Designing a minibinder against Bacteroidales ferritin A

A tryptophan marks one edge of this site on ferritin A from Bacteroidales. Beside it, neighbouring helices present a broad patch of leucine, isoleucine and phenylalanine, bordered by acidic residues and loops. The binder is a helical protein of 66 residues. All structures and binding verdicts here come from computer prediction, not from measurement.

Target sequence: MDKRIENAMNELINTEIWSTGLYLSLQVYFEDERLPILSSWLNSQAQDNMNKVYQMMNRICHDGGCVVINEMKRDTHEWTTPLNALNELLEHEQYISRQVNTFLILCWNVSMSFHSFISGLYADRIYVSTAFMELLRILAKENERKLPYF

Starting binder: MSRKERLAPWAKGLMVELLRRRGVESVEEGIDILRERKEPIKRALDLDDEEFEDLIDEVRDRLEED

The two are predicted to dock like this:
């Protein structure tokens, strides 16, 4: 297995594991703030994140690579307002989008087999999660400093 | 099920939930907020004009229930 792809896929695996923890913490927070639709959506997304982790792990193993799970720091998120939590969610979604796009470019240049694999794995995220996040941004107002809707 | 069909229940629920939390003074104020954002919402959800109006009608009905 190409070492550059192995390293980048392990980075993405670890990002998705961390994302799962973030989304579970956010879904508890939004449930407590009486935002059950947003909470339920985040719970669903956390499950999807782990499905991606399992598929990437399986692919690394089949291609003769080694899966590396990093040590995770304890992360106690204490959001003071729903707006604060929402901003963290939106920033993280942008971070994952950039990481996936960077990885797809690497795959395009190195291996079309891996490019097809990652494209397929993230296809729903590109269409469904992006649409939901954009709707959330639109409705929570364009300027996050002025989101009294929370 | 298509992406649009999977997204529609979440989109309606999110719109109702956020408009209620905003504390709009009337259902029509809430609908005006959505209409002001018609084009970005249509693009985000891949809707044509008729589908957007159907969504608005569903959100209005949900807001009027409570």
């Amino acid at each position: 297995m190409d070492k550059r792809i192995e390293n980048a896929m392990n980075e993405l695996i670890n990002t998705e594991i961390w994302s799962t923890g973030l989304y579970l913490s956010l879904q508890v927070y939004f449930e407590d703030e009486r935002l059950p639709i947003l909470s339920s959506w985040l719970n669903s997304q956390a499950q999807d994140n782990m499905n991606k982790v399992y598929q990437m792990m399986n692919r690394i193993c089949h291609d003769g690579g080694c899966v590396v799970i990093n040590e995770m720091k304890r992360d106690t998120h204490e959001w003071t307002t729903p707006l604060n939590a929402l901003n963290e969610l939106l920033e993280h979604e942008q971070y994952i989008s950039r990481q996936v796009n960077t990885f797809l470019i690497l795959c395009w240049n190195v291996s079309m087999s891996f490019h097809s694999f990652i494209s397929g794995l993230y296809a729903d995220r590109i269409y469904v999660s992006t649409a939901f996040m954009e709707l959330l941004r639109i409705l929570a107002k364009e300027n996050e400093r002025k989101l009294p809707y929370f | 099920m298509s992406r649009k069909e999977r997204l529609a229940p979440w989109a309606k629920g999110l719109m109702v939930e956020l408009l209620r939390r905003r504390g709009v003074e009337s259902v029509e104020e809430g609908i005006d907020i959505l209409r002001e954002r018609k084009e970005p919402i249509k693009r985000a959800l891949d809707l044509d004009d008729e589908e957007f109006e159907d969504l608005i009608d569903e959100v209005r009905d949900r807001l009027e229930e409570d």

The binder's first helix lays L7, W10, L14, M15 and L18 across the patch, with W10 meeting the target's W41. At the margins, binder R6 and R21 form salt bridges with target D124 and E33, respectively. The second helix rests against target E134, L135 and I138. Each round edits the best design so far and is judged against it; edited residues always belong to the binder.

1. The first round combines E17K/L45F. E17 lies against target L35 and I37 and hydrogen-bonds to the backbone of I37 and L38, while L45, on the second helix, touches target L135. The variant is expected to be a much weaker binder and is set aside. It has no reliable placement on the target. Lysine cannot accept hydrogen bonds as glutamate does, and phenylalanine may crowd L135, but either edit could be responsible.

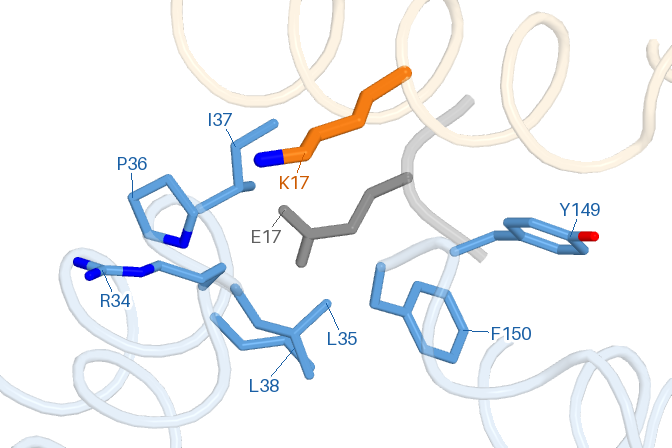
E17K near target L35, I37 and L38, with the old side chain in gray, the new one in orange and target residues in blue. Dashes in these pictures mark polar contacts in a single prediction; the text follows the consensus of the predictions, so the two can differ.

2. Next comes R21H/P40L. On the first helix, R21 touches target L35 and engages E33 through both its charge and its backbone; on the second, P40 rests on target I138. Predicted binding is about the same, and the starting design stays. The binder shifts: H21 gives up E33 and lies against target L35 and P82, while L40 meets target A131, E134 and L135. Binder L14 and M15 lose target L135, and L18 gains L136 and A140, so gains and losses may balance.

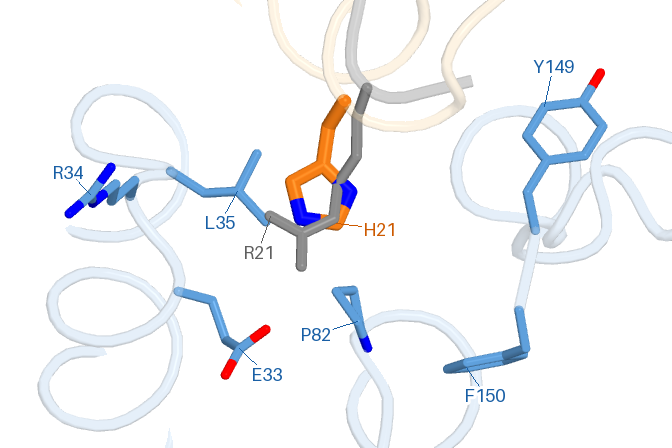
R21H beside target E33, L35 and P82.

3. E17Q replaces the acid that bonds to the backbone of target I37 and L38 with an amide of similar size. A weaker binder is expected, and the edit is dropped. Q17 keeps the packing and the bond to I37, but not the bond to L38. A carboxylate suits exposed backbone NH groups at the start of a helix, which may explain the cost in this design.

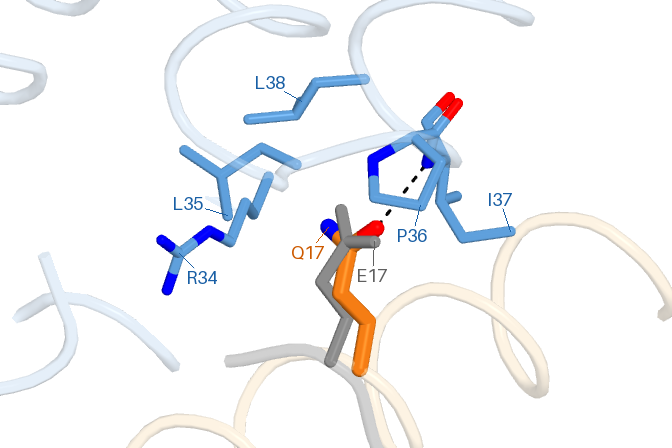
E17Q with target L35, P36, I37 and L38.

4. W10V changes the first-helix residue that spans target I37, S40, W41 and F132. This variant is expected to be a weaker binder and is not kept. Valine still meets W41 and F132 but no longer reaches I37 or S40. The broad indole ring probably covers surface that a short side chain leaves open.

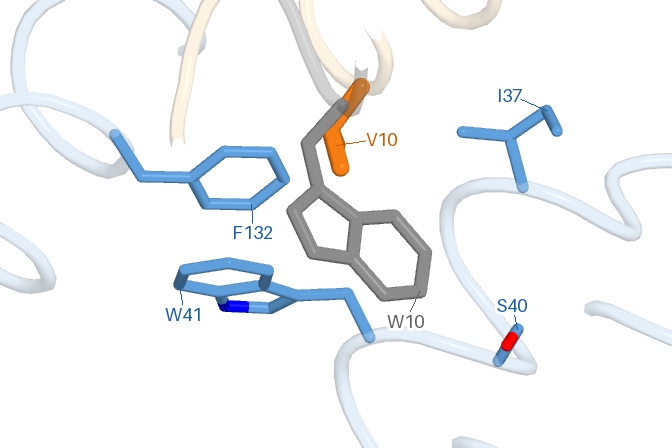
W10V among target I37, S40, W41 and F132.

5. E29Q neutralizes a second-helix residue that has no lasting contact with the target. The result is expected to be a stronger binder and becomes the best design so far. Q29 makes no lasting contact either, so the interface offers no direct explanation for the gain.

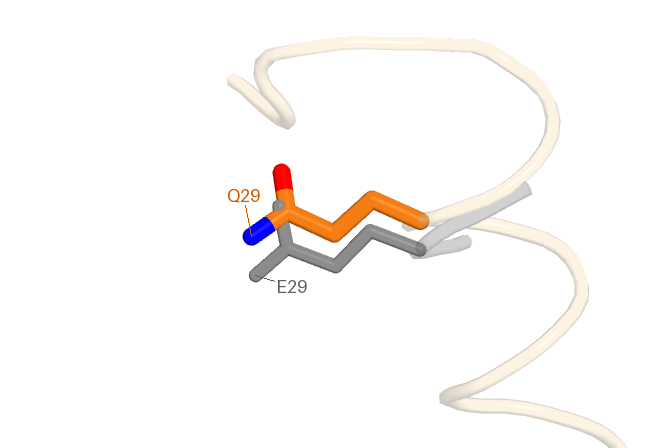
E29Q, with no target residue near enough to be drawn.

6. G13E adds a side chain to the first helix where glycine only grazes target I37. The prediction is for a weaker binder, so glycine stays. E13 packs against I37, as binder L14 now does too, but L14 loses target L135 and L139, and binder A44 loses target E134. The added bulk seems to nudge the binder off its seat.

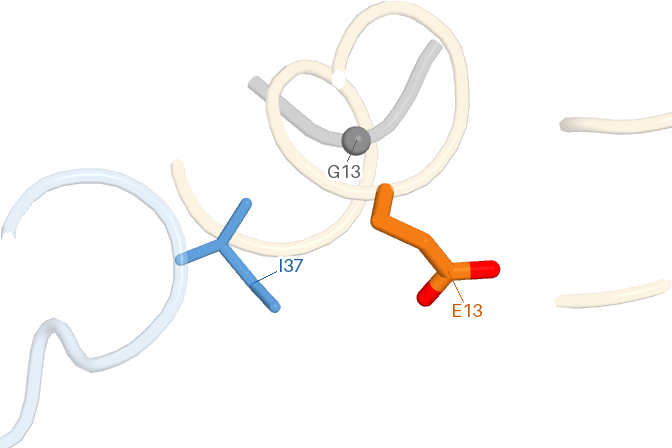
G13E next to target I37.

7. E17Q returns, now alongside Q29. Here E17 touches target L35, P36 and I37 and bonds to the backbone of I37 and L38. This time a much weaker binder is expected, and the edit is discarded. Again the packing survives and the L38 bond goes. That loss may contribute, but it does not explain why the penalty is larger than in round 3.

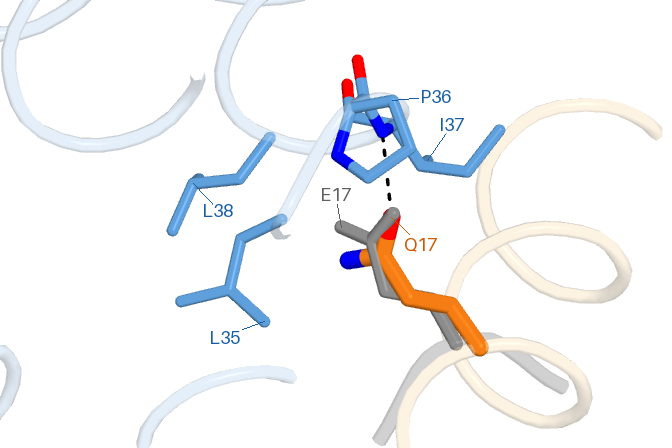
E17Q facing target L35, P36, I37 and L38.

8. L18V shortens a first-helix leucine that rests on target L139. The variant is expected to be a far weaker binder and is left behind. V18 still touches L139, and binder R22 gains a hydrogen bond to target N143. However, binder R3, L14 and I41 lose target V128, L139 and L135, respectively. The changed shape may disturb packing well beyond the edited position.

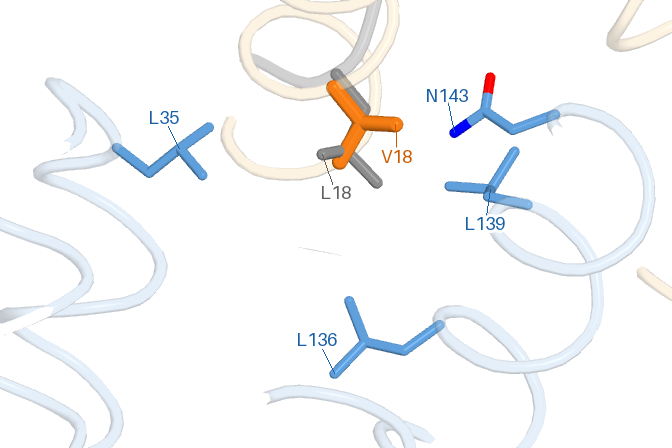
L18V with target L35, L136, L139 and N143.

9. W10D/L14Q alters the middle of the first helix. W10 covers target I37, S40, W41 and F132, and L14 sits among target L38, F132, L135, L136 and L139. A much weaker binder is expected, and neither edit is retained. The model finds no dependable docking. Burying a charge and an amide against hydrophobic surface is probably costly, though their shares cannot be separated.

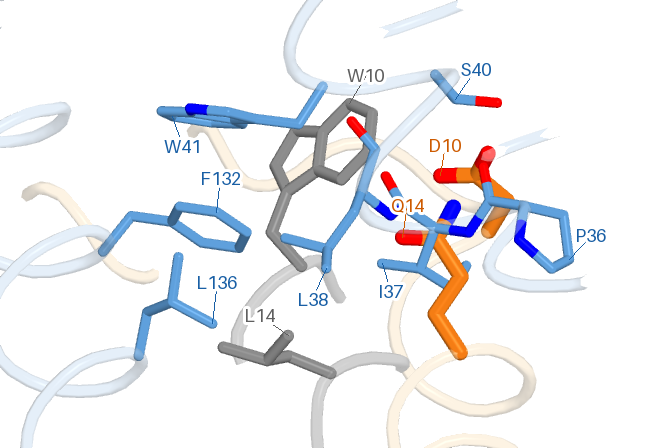
W10D/L14Q laid onto the earlier design's pose, near target I37, L38, W41, F132 and L136.

10. L14V trims the same leucine, in contact with target L38, F132, L135, L136 and L139, while keeping it nonpolar. The design is expected to be a stronger binder and takes over as the best so far. V14 retains L38, F132 and L136 but releases L135 and L139. Binder R37 gains hydrogen bonds to the backbone of target I138 and K141, while binder E17 and R21 lose their packing on target P36 and L35, respectively. A smaller hydrophobic group may let the helices settle more comfortably.

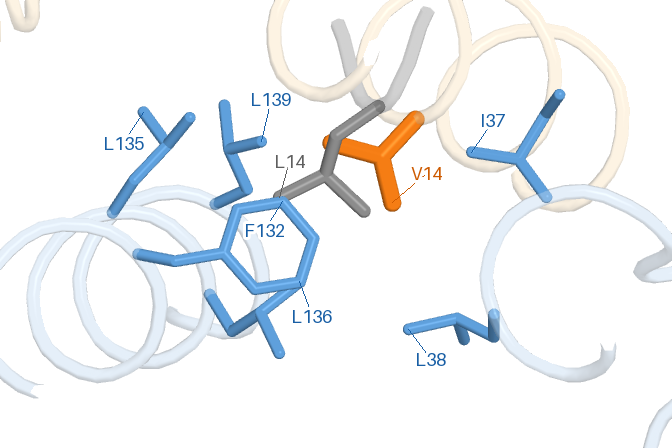
L14V among target L38, F132, L135, L136 and L139.

11. A44D changes a second-helix alanine that lies against target E134. The expected result is a far weaker binder, so alanine remains. No trustworthy arrangement of the complex emerges. Aspartate would put extra bulk and a negative charge beside the glutamate, making crowding and repulsion plausible causes.

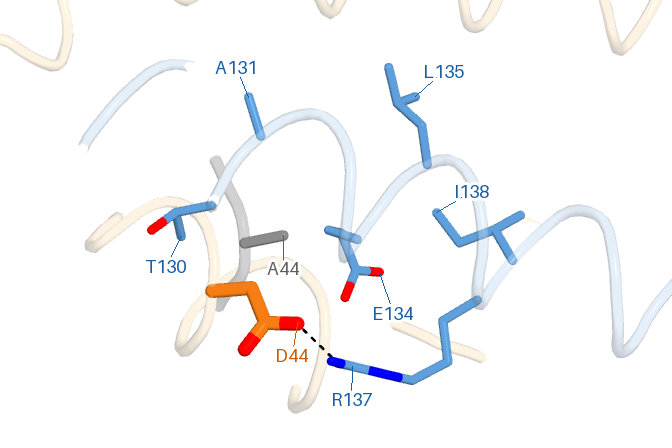
A44D near target A131, E134, L135 and I138.

12. G13E is tried with V14 in place, the glycine still just brushing target I37. It is expected to give a much weaker binder and is not carried forward. The binder now lacks a convincing position on the target. As in round 6, there appears to be little room for a long side chain over I37.

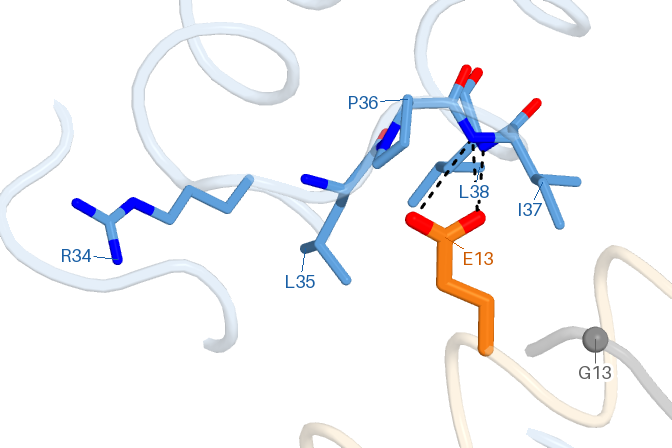
G13E beside target L35, P36, I37 and L38.

13. This round pairs P9Q/E17Q on the first helix. P9 has no lasting target contact; E17 touches target L35 and I37 and bonds to the backbone of I37 and L38. Together the edits are expected to make a stronger binder, and both enter the best design so far. Q9 has no steady partner on the target, and Q17 adds packing on P36 but again loses the L38 bond. Binder R3 gains target A123 and a salt bridge to D124, while binder L7, M15 and R37 lose their links to target V128, L139 and K141, respectively. Removing proline may steady the helix, but neither edit is tested alone alongside V14, so neither can take the credit. Evidently the L38 bond is not required in every setting.

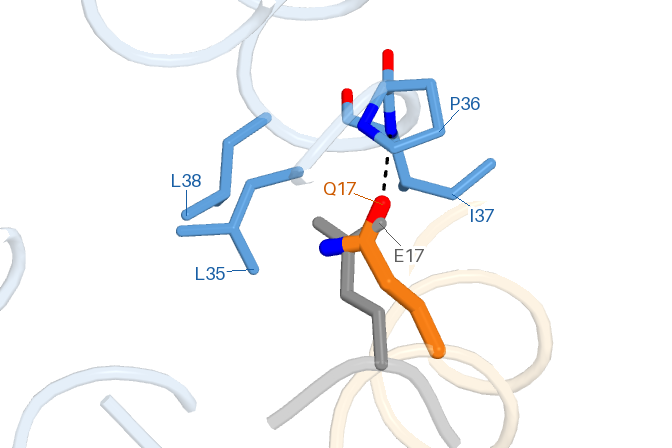
E17Q against target L35, P36, I37 and L38.

14. G13Q places an uncharged side chain where glycine skims target I37. A much weaker binder is expected, and the edit is dropped. The complex has no reliable predicted arrangement. Since glutamine and glutamate both fare poorly here, size is a likelier cause than charge.

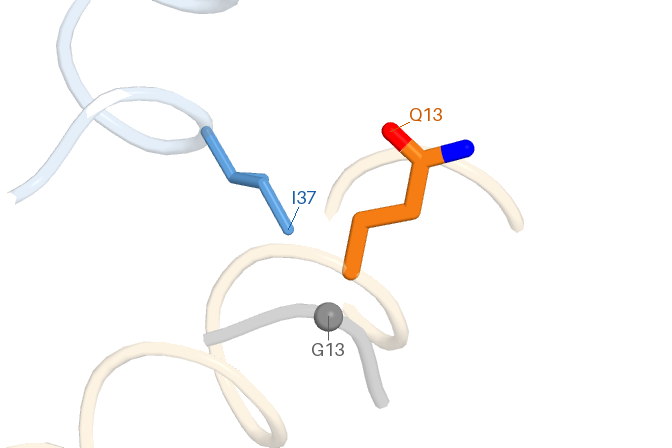
G13Q next to target I37.

15. L18M/L19Q changes adjacent first-helix leucines. L18 now touches target L139, Y149 and F150, and L19 touches Y149. The pair is expected to yield a far weaker binder and is set aside. No dependable placement is found. Flexible methionine and polar glutamine may support the aromatic end of the target chain less well, though neither edit is isolated.

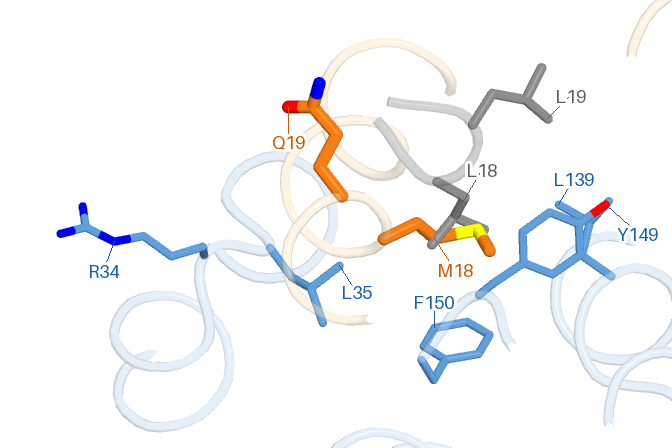
L18M/L19Q laid onto the earlier design's pose, near target L139, Y149 and F150.

16. R37V/I41V shortens two residues of the second helix, where binder R37 lies along target I138 and binder I41 touches target L135. The variant is expected to be a much weaker binder, so both original residues stay. Its docking is too uncertain to describe. The valines may fall short of their partners or, being poor helix formers, loosen the helix.

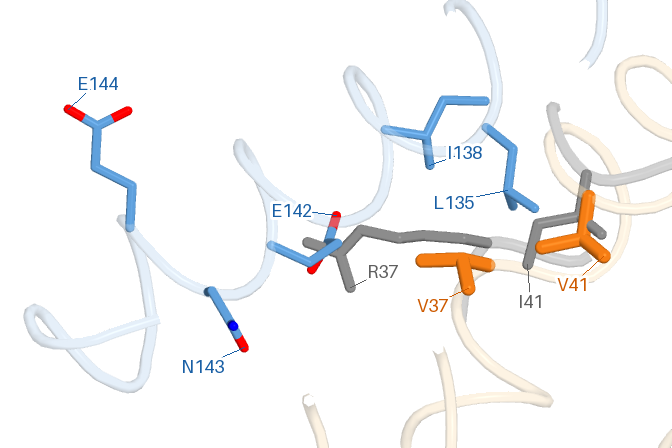
R37V/I41V near target L135, I138 and E142.

17. L7S/L18F edits both ends of the first helix's hydrophobic stripe. L7 touches target A131 and F132, and L18 meets target L139, Y149 and F150. A far weaker binder is expected, and the pair is not kept. S7 only grazes target V128. F18 leaves Y149 and F150, lying against target L35, L38, L139, A140 and N143, with a backbone hydrogen bond to N143. Binder R22 trades target Y149 for N143 and a salt bridge to E142. The new contacts apparently cannot offset those lost, but the blame cannot be assigned to one edit.

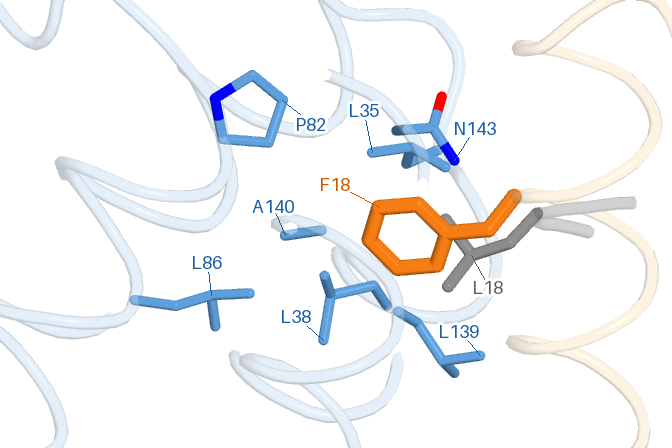
L18F among target L35, L38, L139, A140 and N143.

18. R21Y replaces the arginine that forms a salt bridge with target E33, touches L35 and bonds to the backbone of E33 and Y149. The variant is expected to bind about equally well, and the best design so far stands. Y21 hydrogen-bonds to E33 and packs against target L35, P82 and F150. Binder Q17 gains a bond to the target's L38 backbone, while binder L18 and R22 lose target Y149. As in round 2, ring packing may compensate for the missing salt bridge.

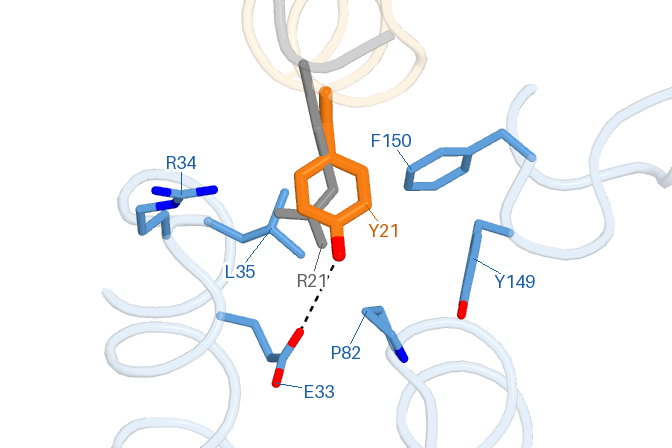
R21Y with target E33, L35, P82 and F150.

The best design overall comes from round 13 and carries P9Q/L14V/E17Q/E29Q. It is expected to be a much stronger binder than the starting design, and its interface is modelled with confidence.

Final binder: MSRKERLAQWAKGVMVQLLRRRGVESVEQGIDILRERKEPIKRALDLDDEEFEDLIDEVRDRLEED

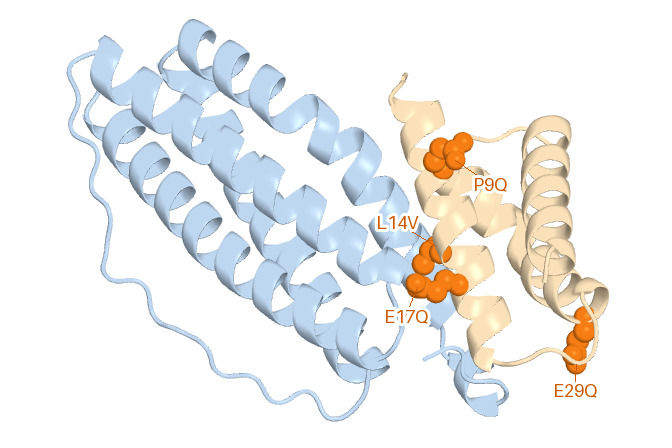
The final complex, with the target in pale blue, the binder in pale orange and side chains that differ from the start as orange spheres.

For this target, the predictions favor a hydrophobic stripe on the binder's first helix: a large aromatic at position 10 against target W41 and F132, a compact valine at 14 near target L38 and L136, and leucine at 18 against target L139, Y149 and F150. Glycine at 13 leaves room for target I37. Binder L7, L19, R37 and I41 look worth keeping, though each is changed only as part of a pair.

Around that core, the favored design sets binder R3 and R6 against target D124, and a hydrogen-bond acceptor at 17 against the target's I37 backbone. Glutamine there is favored only in the design that also has Q9 and V14. Position 21 tolerates arginine or a polar ring, and glutamine is preferred to glutamate at 29 for reasons the contacts do not reveal. The predictions argue against long side chains at 13, valine at 10 or 18, polar groups at 10 and 14 together, and an acid at 44 facing target E134.